Designing a minibinder against a Ponticaulis transcriptional regulator

A phenylalanine stands out at this site, its aromatic ring presented by a helix among leucines and alanines. It belongs to our target, a transcriptional regulator from Ponticaulis, and the binder is a helical protein of 84 residues. All structures and outcomes here are computed predictions, plausible but unverified by measurement.

Target sequence: MTSVDKYTIELEKTLKGFSALAQDTRLRTFCLLMKAGPDGLPAGKIANTLDVTPNKLTAHLNVLTDADLLNVERQGRNMIYSVNRDEIATLMRRFTENCCEGAPECAGELVSEA

Starting binder: MARRLRRRYRRLLRFARKMMRVLARIFRSGGEVSPEEREALRELFEELARDPELQREMREVAPVEDDPASEGEAFAERMLAALQ

Co-folded model of the target and the binder:
Amino acid sequence: MTSVDKYTIELEKTLKGFSALAQDTRLRTFCLLMKAGPDGLPAGKIANTLDVTPNKLTAHLNVLTDADLLNVERQGRNMIYSVNRDEIATLMRRFTENCCEGAPECAGELVSEA
Amino acid sequence: MARRLRRRYRRLLRFARKMMRVLARIFRSGGEVSPEEREALRELFEELARDPELQREMREVAPVEDDPASEGEAFAERMLAALQ
């Protein structure tokens, strides 16, 4: 794998992470889990709180988890979802490095306010 | 190679810069969405819903089961309803 391929992969990962958050239900899910803190919430609680059908929510949770934005842990019969805090910092860094090319205003707003 | 992707996804990148500014503030607040941030998100999701080329670019990088444009329109409608 060449260094050129590395930059291409990093940009694609950045856009995929952003696109995972650029949808109403997924963004609301993510914000809800941010507020819930490290303990997270089971999918049923998320669906009830957001008034979303379980099937639709499951698809959205898979998108967020596949983008590494959520952690999922089995606790007995429940799947508990929580925010992957390290990946949020990584996404912001990747976005600054790969998507703000030549735009200091963009980088300053994303990095300095972290 | 990365310059080719930036040209290919110029519309998505421009949109992403705008939305990430709002998201960064929300993430720093621990997920709390202010009325100002809610309005900014409403406008951004309406922009997404009205832009088929942007929608196409987004689907290319993150294929999803649900149509992002449909979900964007639903978000805007929910925001409008909450203002009543």

That phenylalanine is the target's Phe18. The binder's long first helix runs past it, from target Val4 toward target Met34, while the other helices meet the region around target Ala22 and Gln23. Each variant is made from the best design so far, initially the starting binder, and compared with it.

With binder leucine 23 changed to alanine, affinity is estimated to be far lower than that of the best design so far. The leucine rests against target Leu21 and Leu27, whereas alanine only grazes target Met92. Nearby contacts with target Phe18 and Ala22 also disappear. A lone methyl group probably leaves a hollow in this hydrophobic patch.

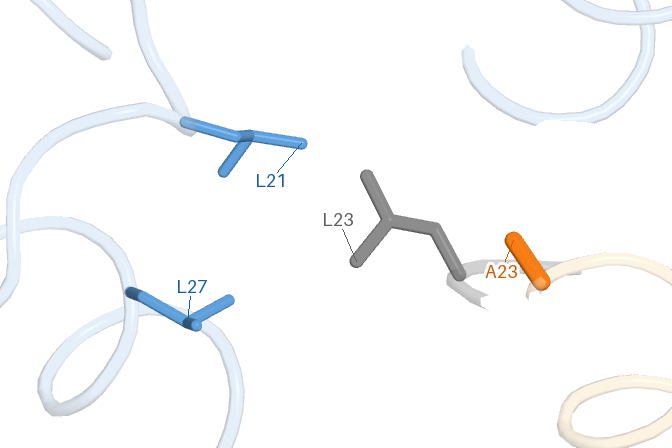
Binder leucine 23 to alanine beside target Leu21 and Leu27, with the old side chain gray, the new one orange and target residues blue. Throughout, dashed lines are the polar contacts of just the one model drawn; the description keeps to bonds found in a majority of the models.

Changing binder leucine 13 to glutamine together with glutamate 65 to methionine gives a predicted loss of affinity. Leu13 lies against target Leu15 and Cys99, and the polar glutamine makes only glancing contact in that area. Binder Met65 reaches target Ala20 and Val63, where the glutamate had no lasting partner. Losing the leucine's nonpolar contact is a plausible cause, but the two edits cannot be separated.

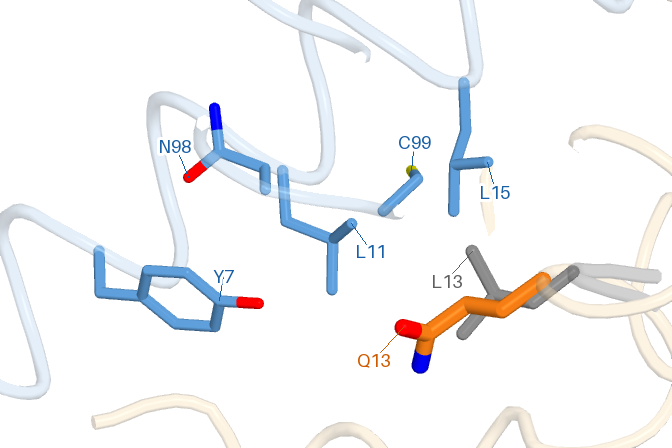
Binder leucine 13 to glutamine, with target Leu11, Leu15, Asn98 and Cys99.

After binder phenylalanine 45 is changed to leucine, modelled binding is much worse. The ring spans target Ala22, Gln23 and Leu27, while leucine meets only target Asp24. Both side chains are hydrophobic, so the difference likely lies in the reach and broad, flat face of the ring.

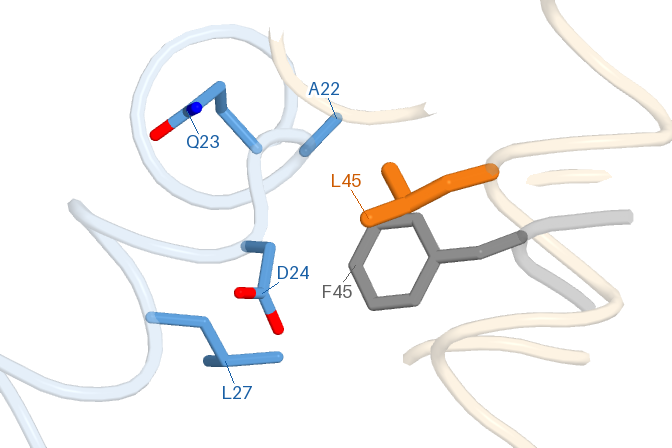
Binder phenylalanine 45 to leucine, with target Ala22, Gln23, Asp24 and Leu27.

The variant taking binder arginine 6 to glutamate has an estimated affinity close to that of the best design so far, and is not kept. Arginine forms a salt bridge with target Glu101 and a hydrogen bond to the backbone of target Asn98. Glutamate gives these up and just brushes target Leu11 and Asn98. Such polar contacts may be worth little because water competes for them.

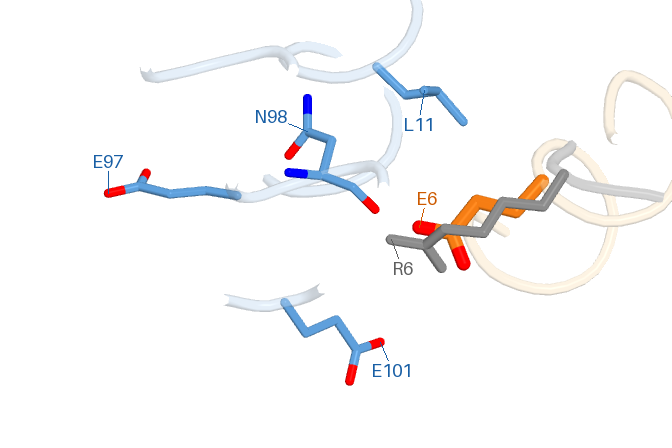
Binder arginine 6 to glutamate, with target Leu11, Asn98 and Glu101.

Binder leucine 41 to phenylalanine brings a predicted drop in affinity. Either side chain touches target Leu27, but with the ring the binder sits differently, and its Met1 and Arg6 lose contact with target Thr8 and Glu101, respectively. The extra bulk seems to displace the binder without finding a new partner of its own.

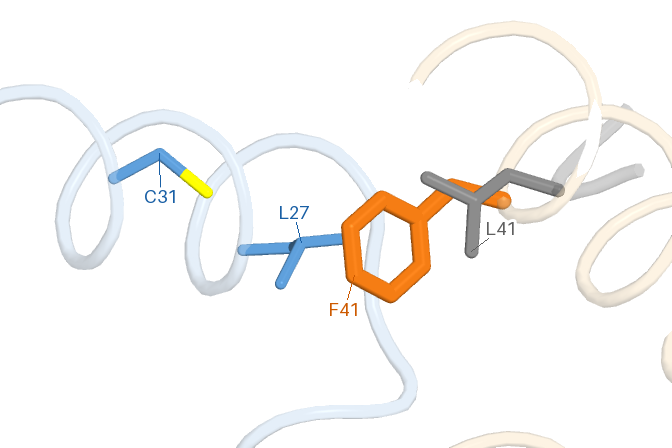
Binder leucine 41 to phenylalanine, with target Leu27 and Cys31.

Binding after the edit of binder arginine 28 to serine is predicted to be on par with the best design so far, which stays unchanged. Arginine only skims target Glu113 and Ala114 at the end of the chain, and serine has no persistent partner. There is apparently little here to lose.

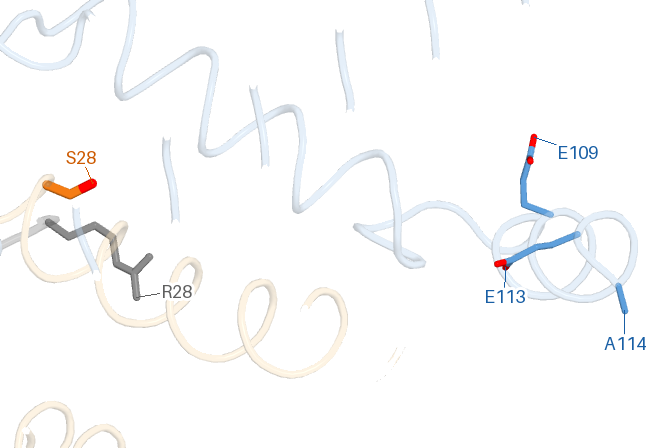
Binder arginine 28 to serine, with target Glu109, Glu113 and Ala114.

For binder valine 33 to leucine, the estimated affinity is lower. This loop valine makes faint contact with target Cys31, and leucine makes none that lasts. The contacts do not explain the loss well, though valine's branching near the backbone might help shape the loop.

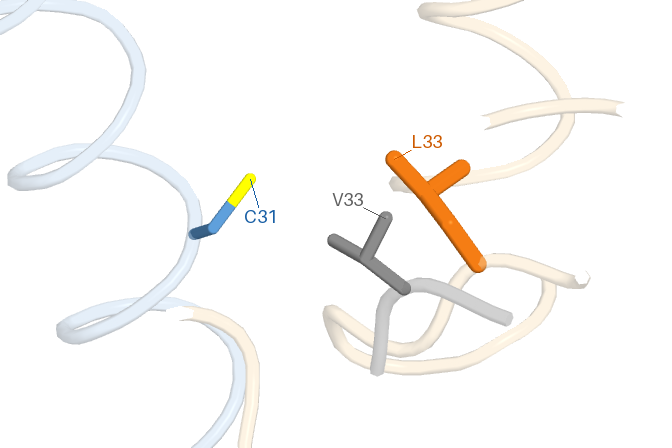
Binder valine 33 to leucine, with target Cys31.

Pairing binder tyrosine 9 to serine with phenylalanine 75 to leucine gives a large predicted loss of affinity. Beforehand, Tyr9 leans on target Leu15 and Phe75 lightly meets target Asp24. Afterward, the binder cannot be placed reliably, so there are no new contacts to interpret. Removing either ring could harm the interface or the binder's own fold.

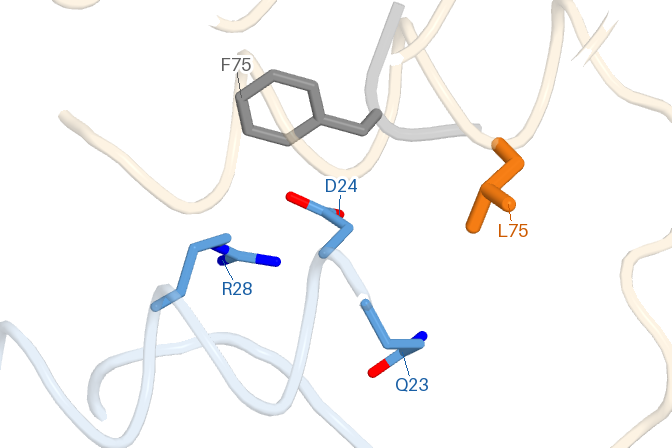
Binder phenylalanine 75 to leucine, with the variant laid onto the earlier design's pose near target Gln23, Asp24 and Arg28.

With binder phenylalanine 27 changed to tryptophan, computed binding is worse than for the best design so far. Phenylalanine nestles among target Leu21, Phe30, Met34 and Ile88. Tryptophan retains Met34 and Ile88 but loses the others, and farther along the helix binder Leu13 leaves target Cys99. The fused rings are probably too wide to settle in the same way.

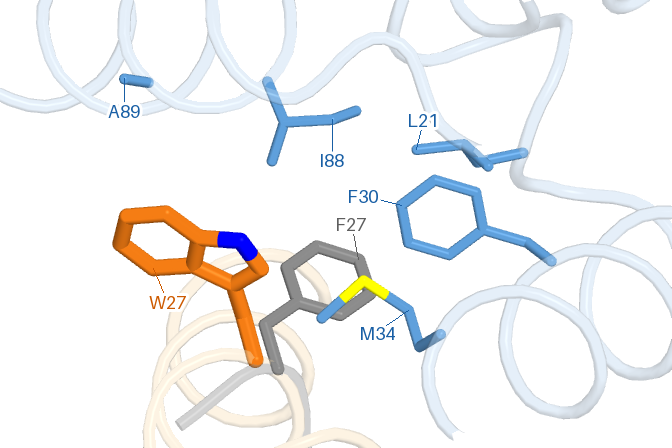
Binder phenylalanine 27 to tryptophan, with target Leu21, Phe30, Met34 and Ile88.

The variant combining binder phenylalanine 45 to leucine with glutamate 65 to glutamine is estimated to have far lower affinity. It yields no trustworthy placement on the target. Glu65 has no stable contact to lose, whereas Phe45 covers target Ala22, Gln23 and Leu27. Since the leucine alone already causes a large predicted loss, it is the likelier cause.

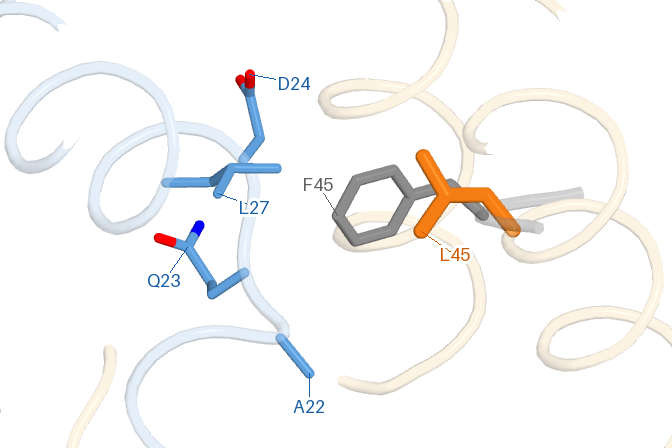
Binder phenylalanine 45 to leucine in the two-edit variant, with target Ala22, Gln23, Asp24 and Leu27.

Binder methionine 19 to glutamine gives a predicted gain in affinity. Methionine lies against target Phe18 and Ala22. Glutamine stays against Phe18 and adds hydrogen bonding to the backbone of target Phe18 and Leu21, while binder Tyr9 gains a hydrogen bond to target Glu12. Even a hydrophobic stretch has polar backbone groups, and an amide of about methionine's length appears well suited to reach them. This variant becomes the best design so far.

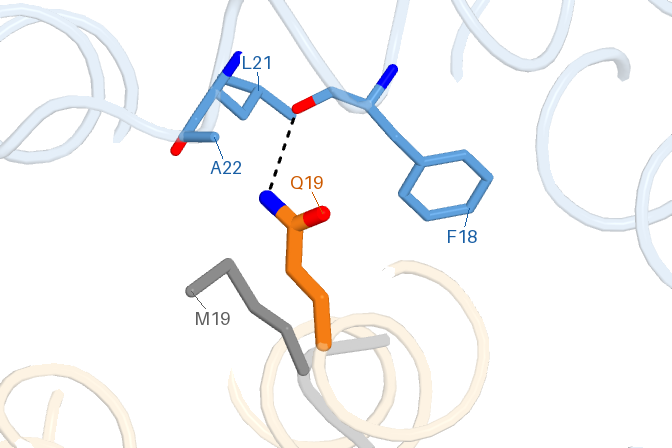
Binder methionine 19 to glutamine, with target Phe18, Leu21 and Ala22.

On that background, binding after binder leucine 13 to phenylalanine is predicted to be worse. The ring keeps target Cys99 and trades target Leu15 for Leu11 and Phe95. The binder moves, and its Tyr9 loses the hydrogen bond to target Glu12. As at binder position 41, a larger hydrophobic group seems to disturb the surrounding fit.

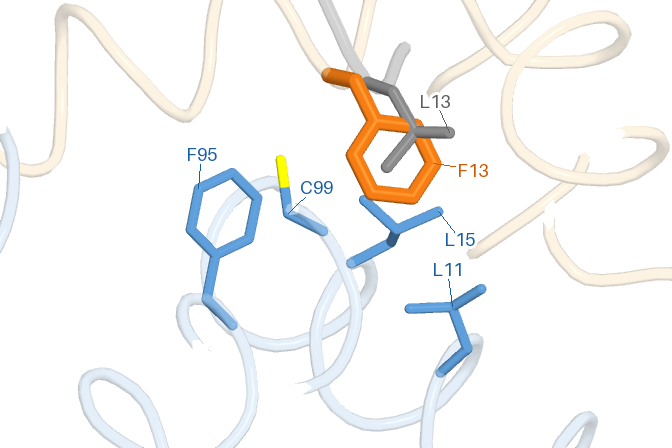
Binder leucine 13 to phenylalanine, with target Leu11, Leu15, Phe95 and Cys99.

Changing binder phenylalanine 15 to tyrosine along with alanine 82 to aspartate raises the estimated affinity. Tyr15 has less contact with target Ala22 than the phenylalanine did. Asp82, replacing an alanine with no regular partner, forms a salt bridge with target Arg28 and touches target Leu50. The binder also resettles, bringing its Val64, Asp66 and Phe75 against target Val63, Gln23 and Asp24, respectively. Charge pairing is an attractive explanation, but neither edit is tested alone. Both are carried forward.

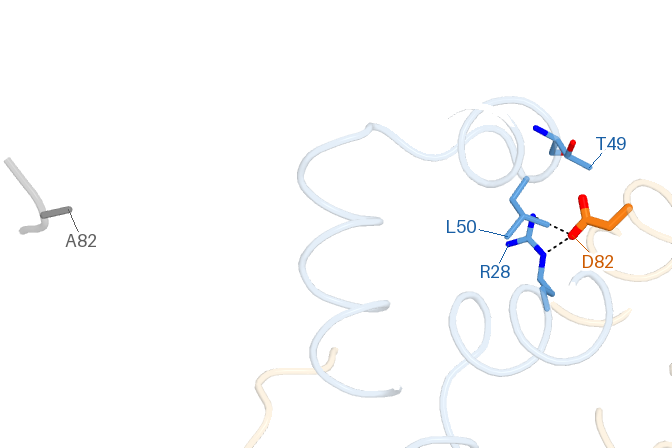
Binder alanine 82 to aspartate, with the old binder laid onto the new pose near target Arg28, Thr49 and Leu50.

Binder loop alanine 62 to leucine leads to a predicted gain over the best design so far. Alanine scarcely reaches target Lys16 and Ser19. Leucine fits against both and extends to target Ala20 and Val63, while neighboring binder Val61 gains target Glu12 and Lys16. The longer side chain likely fills unused space, where even a lysine can offer nonpolar surface along its stem. The edit is kept.

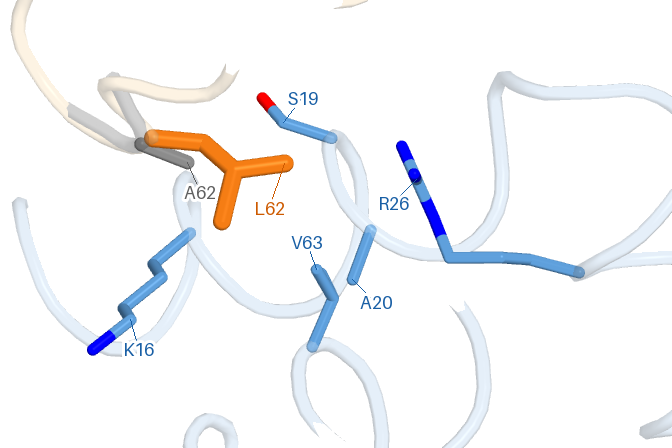
Binder alanine 62 to leucine, with target Lys16, Ser19, Ala20 and Val63.

After binder glycine 31 to tryptophan, modelled binding is far worse. Glycine sits lightly beside target Cys31, Met34 and Lys35, and tryptophan presses against target Phe30, Cys31 and Met34. However, binder Gly30 loses its backbone hydrogen bond with target Lys35, binder Leu23 leaves target Leu21, and binder Phe27 leaves target Ile88. The bulky rings may pry this end of the interface open, or the loop may need glycine's flexibility.

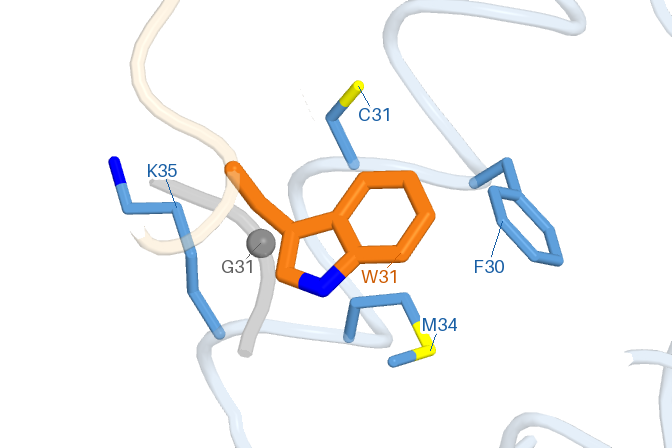
Binder glycine 31 to tryptophan, with target Phe30, Cys31, Met34 and Lys35.

The variant taking binder phenylalanine 27 to tyrosine has an estimated affinity close to that of the best design so far, and is not adopted. By this stage the phenylalanine contacts target Met34, Arg85 and Ile88. Tyrosine preserves these and adds target Met92. The site appears to accept a hydroxyl on a single ring more readily than tryptophan's width, although the two are tried in different backgrounds.

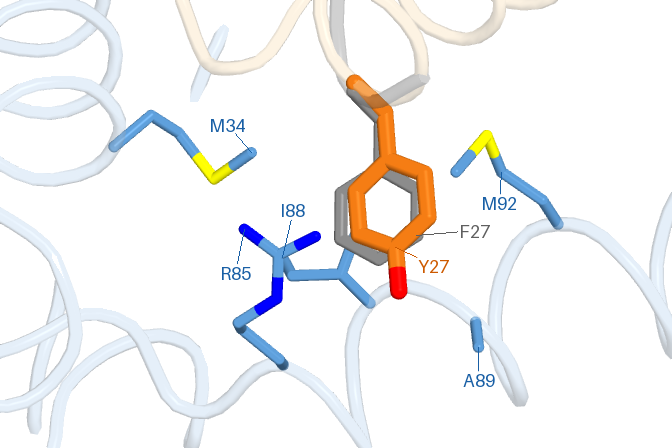
Binder phenylalanine 27 to tyrosine, with target Met34, Arg85, Ile88 and Met92.

The best design overall carries phenylalanine 15 to tyrosine, methionine 19 to glutamine, alanine 62 to leucine and alanine 82 to aspartate. It is predicted to bind far better than the starting binder, with a confidently modelled interface.

Final binder: MARRLRRRYRRLLRYARKQMRVLARIFRSGGEVSPEEREALRELFEELARDPELQREMREVLPVEDDPASEGEAFAERMLADLQ

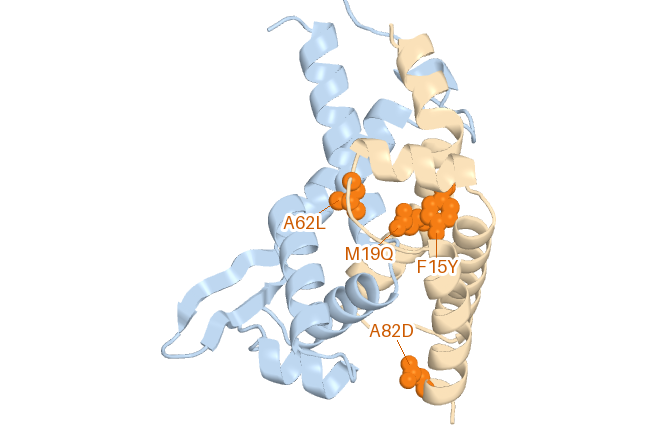
The whole final complex, with the target pale blue, the binder pale orange and side chains that differ from the start shown as orange spheres.

For this target, the predictions favor a closely fitted hydrophobic core. Binder Ala16, Met20 and Leu23 gather around target Phe18, with position 23 needing more bulk than alanine. Binder position 45 prefers phenylalanine to leucine over target Ala22 through Leu27, and position 27 suits phenylalanine or tyrosine beside target Met34 and Ile88. Leucine is favored at binder positions 13 and 41, and at 62, where it reaches target Ala20 and Val63.

Among polar groups, the predictions favor glutamine at binder position 19, bonding to the target backbone at Phe18. Tyr15 and Asp82 of the binder are supported only as a pair, and the Asp82 salt bridge is not a steady feature of the final model. The binder's arginines at 6 and 28 each appear dispensable. The changes to avoid are shrinking binder Leu23 or Phe45, removing the rings at 9 and 75 together, putting phenylalanine at 13 or 41 or tryptophan at 27, and enlarging the loop residues Gly31 and Val33.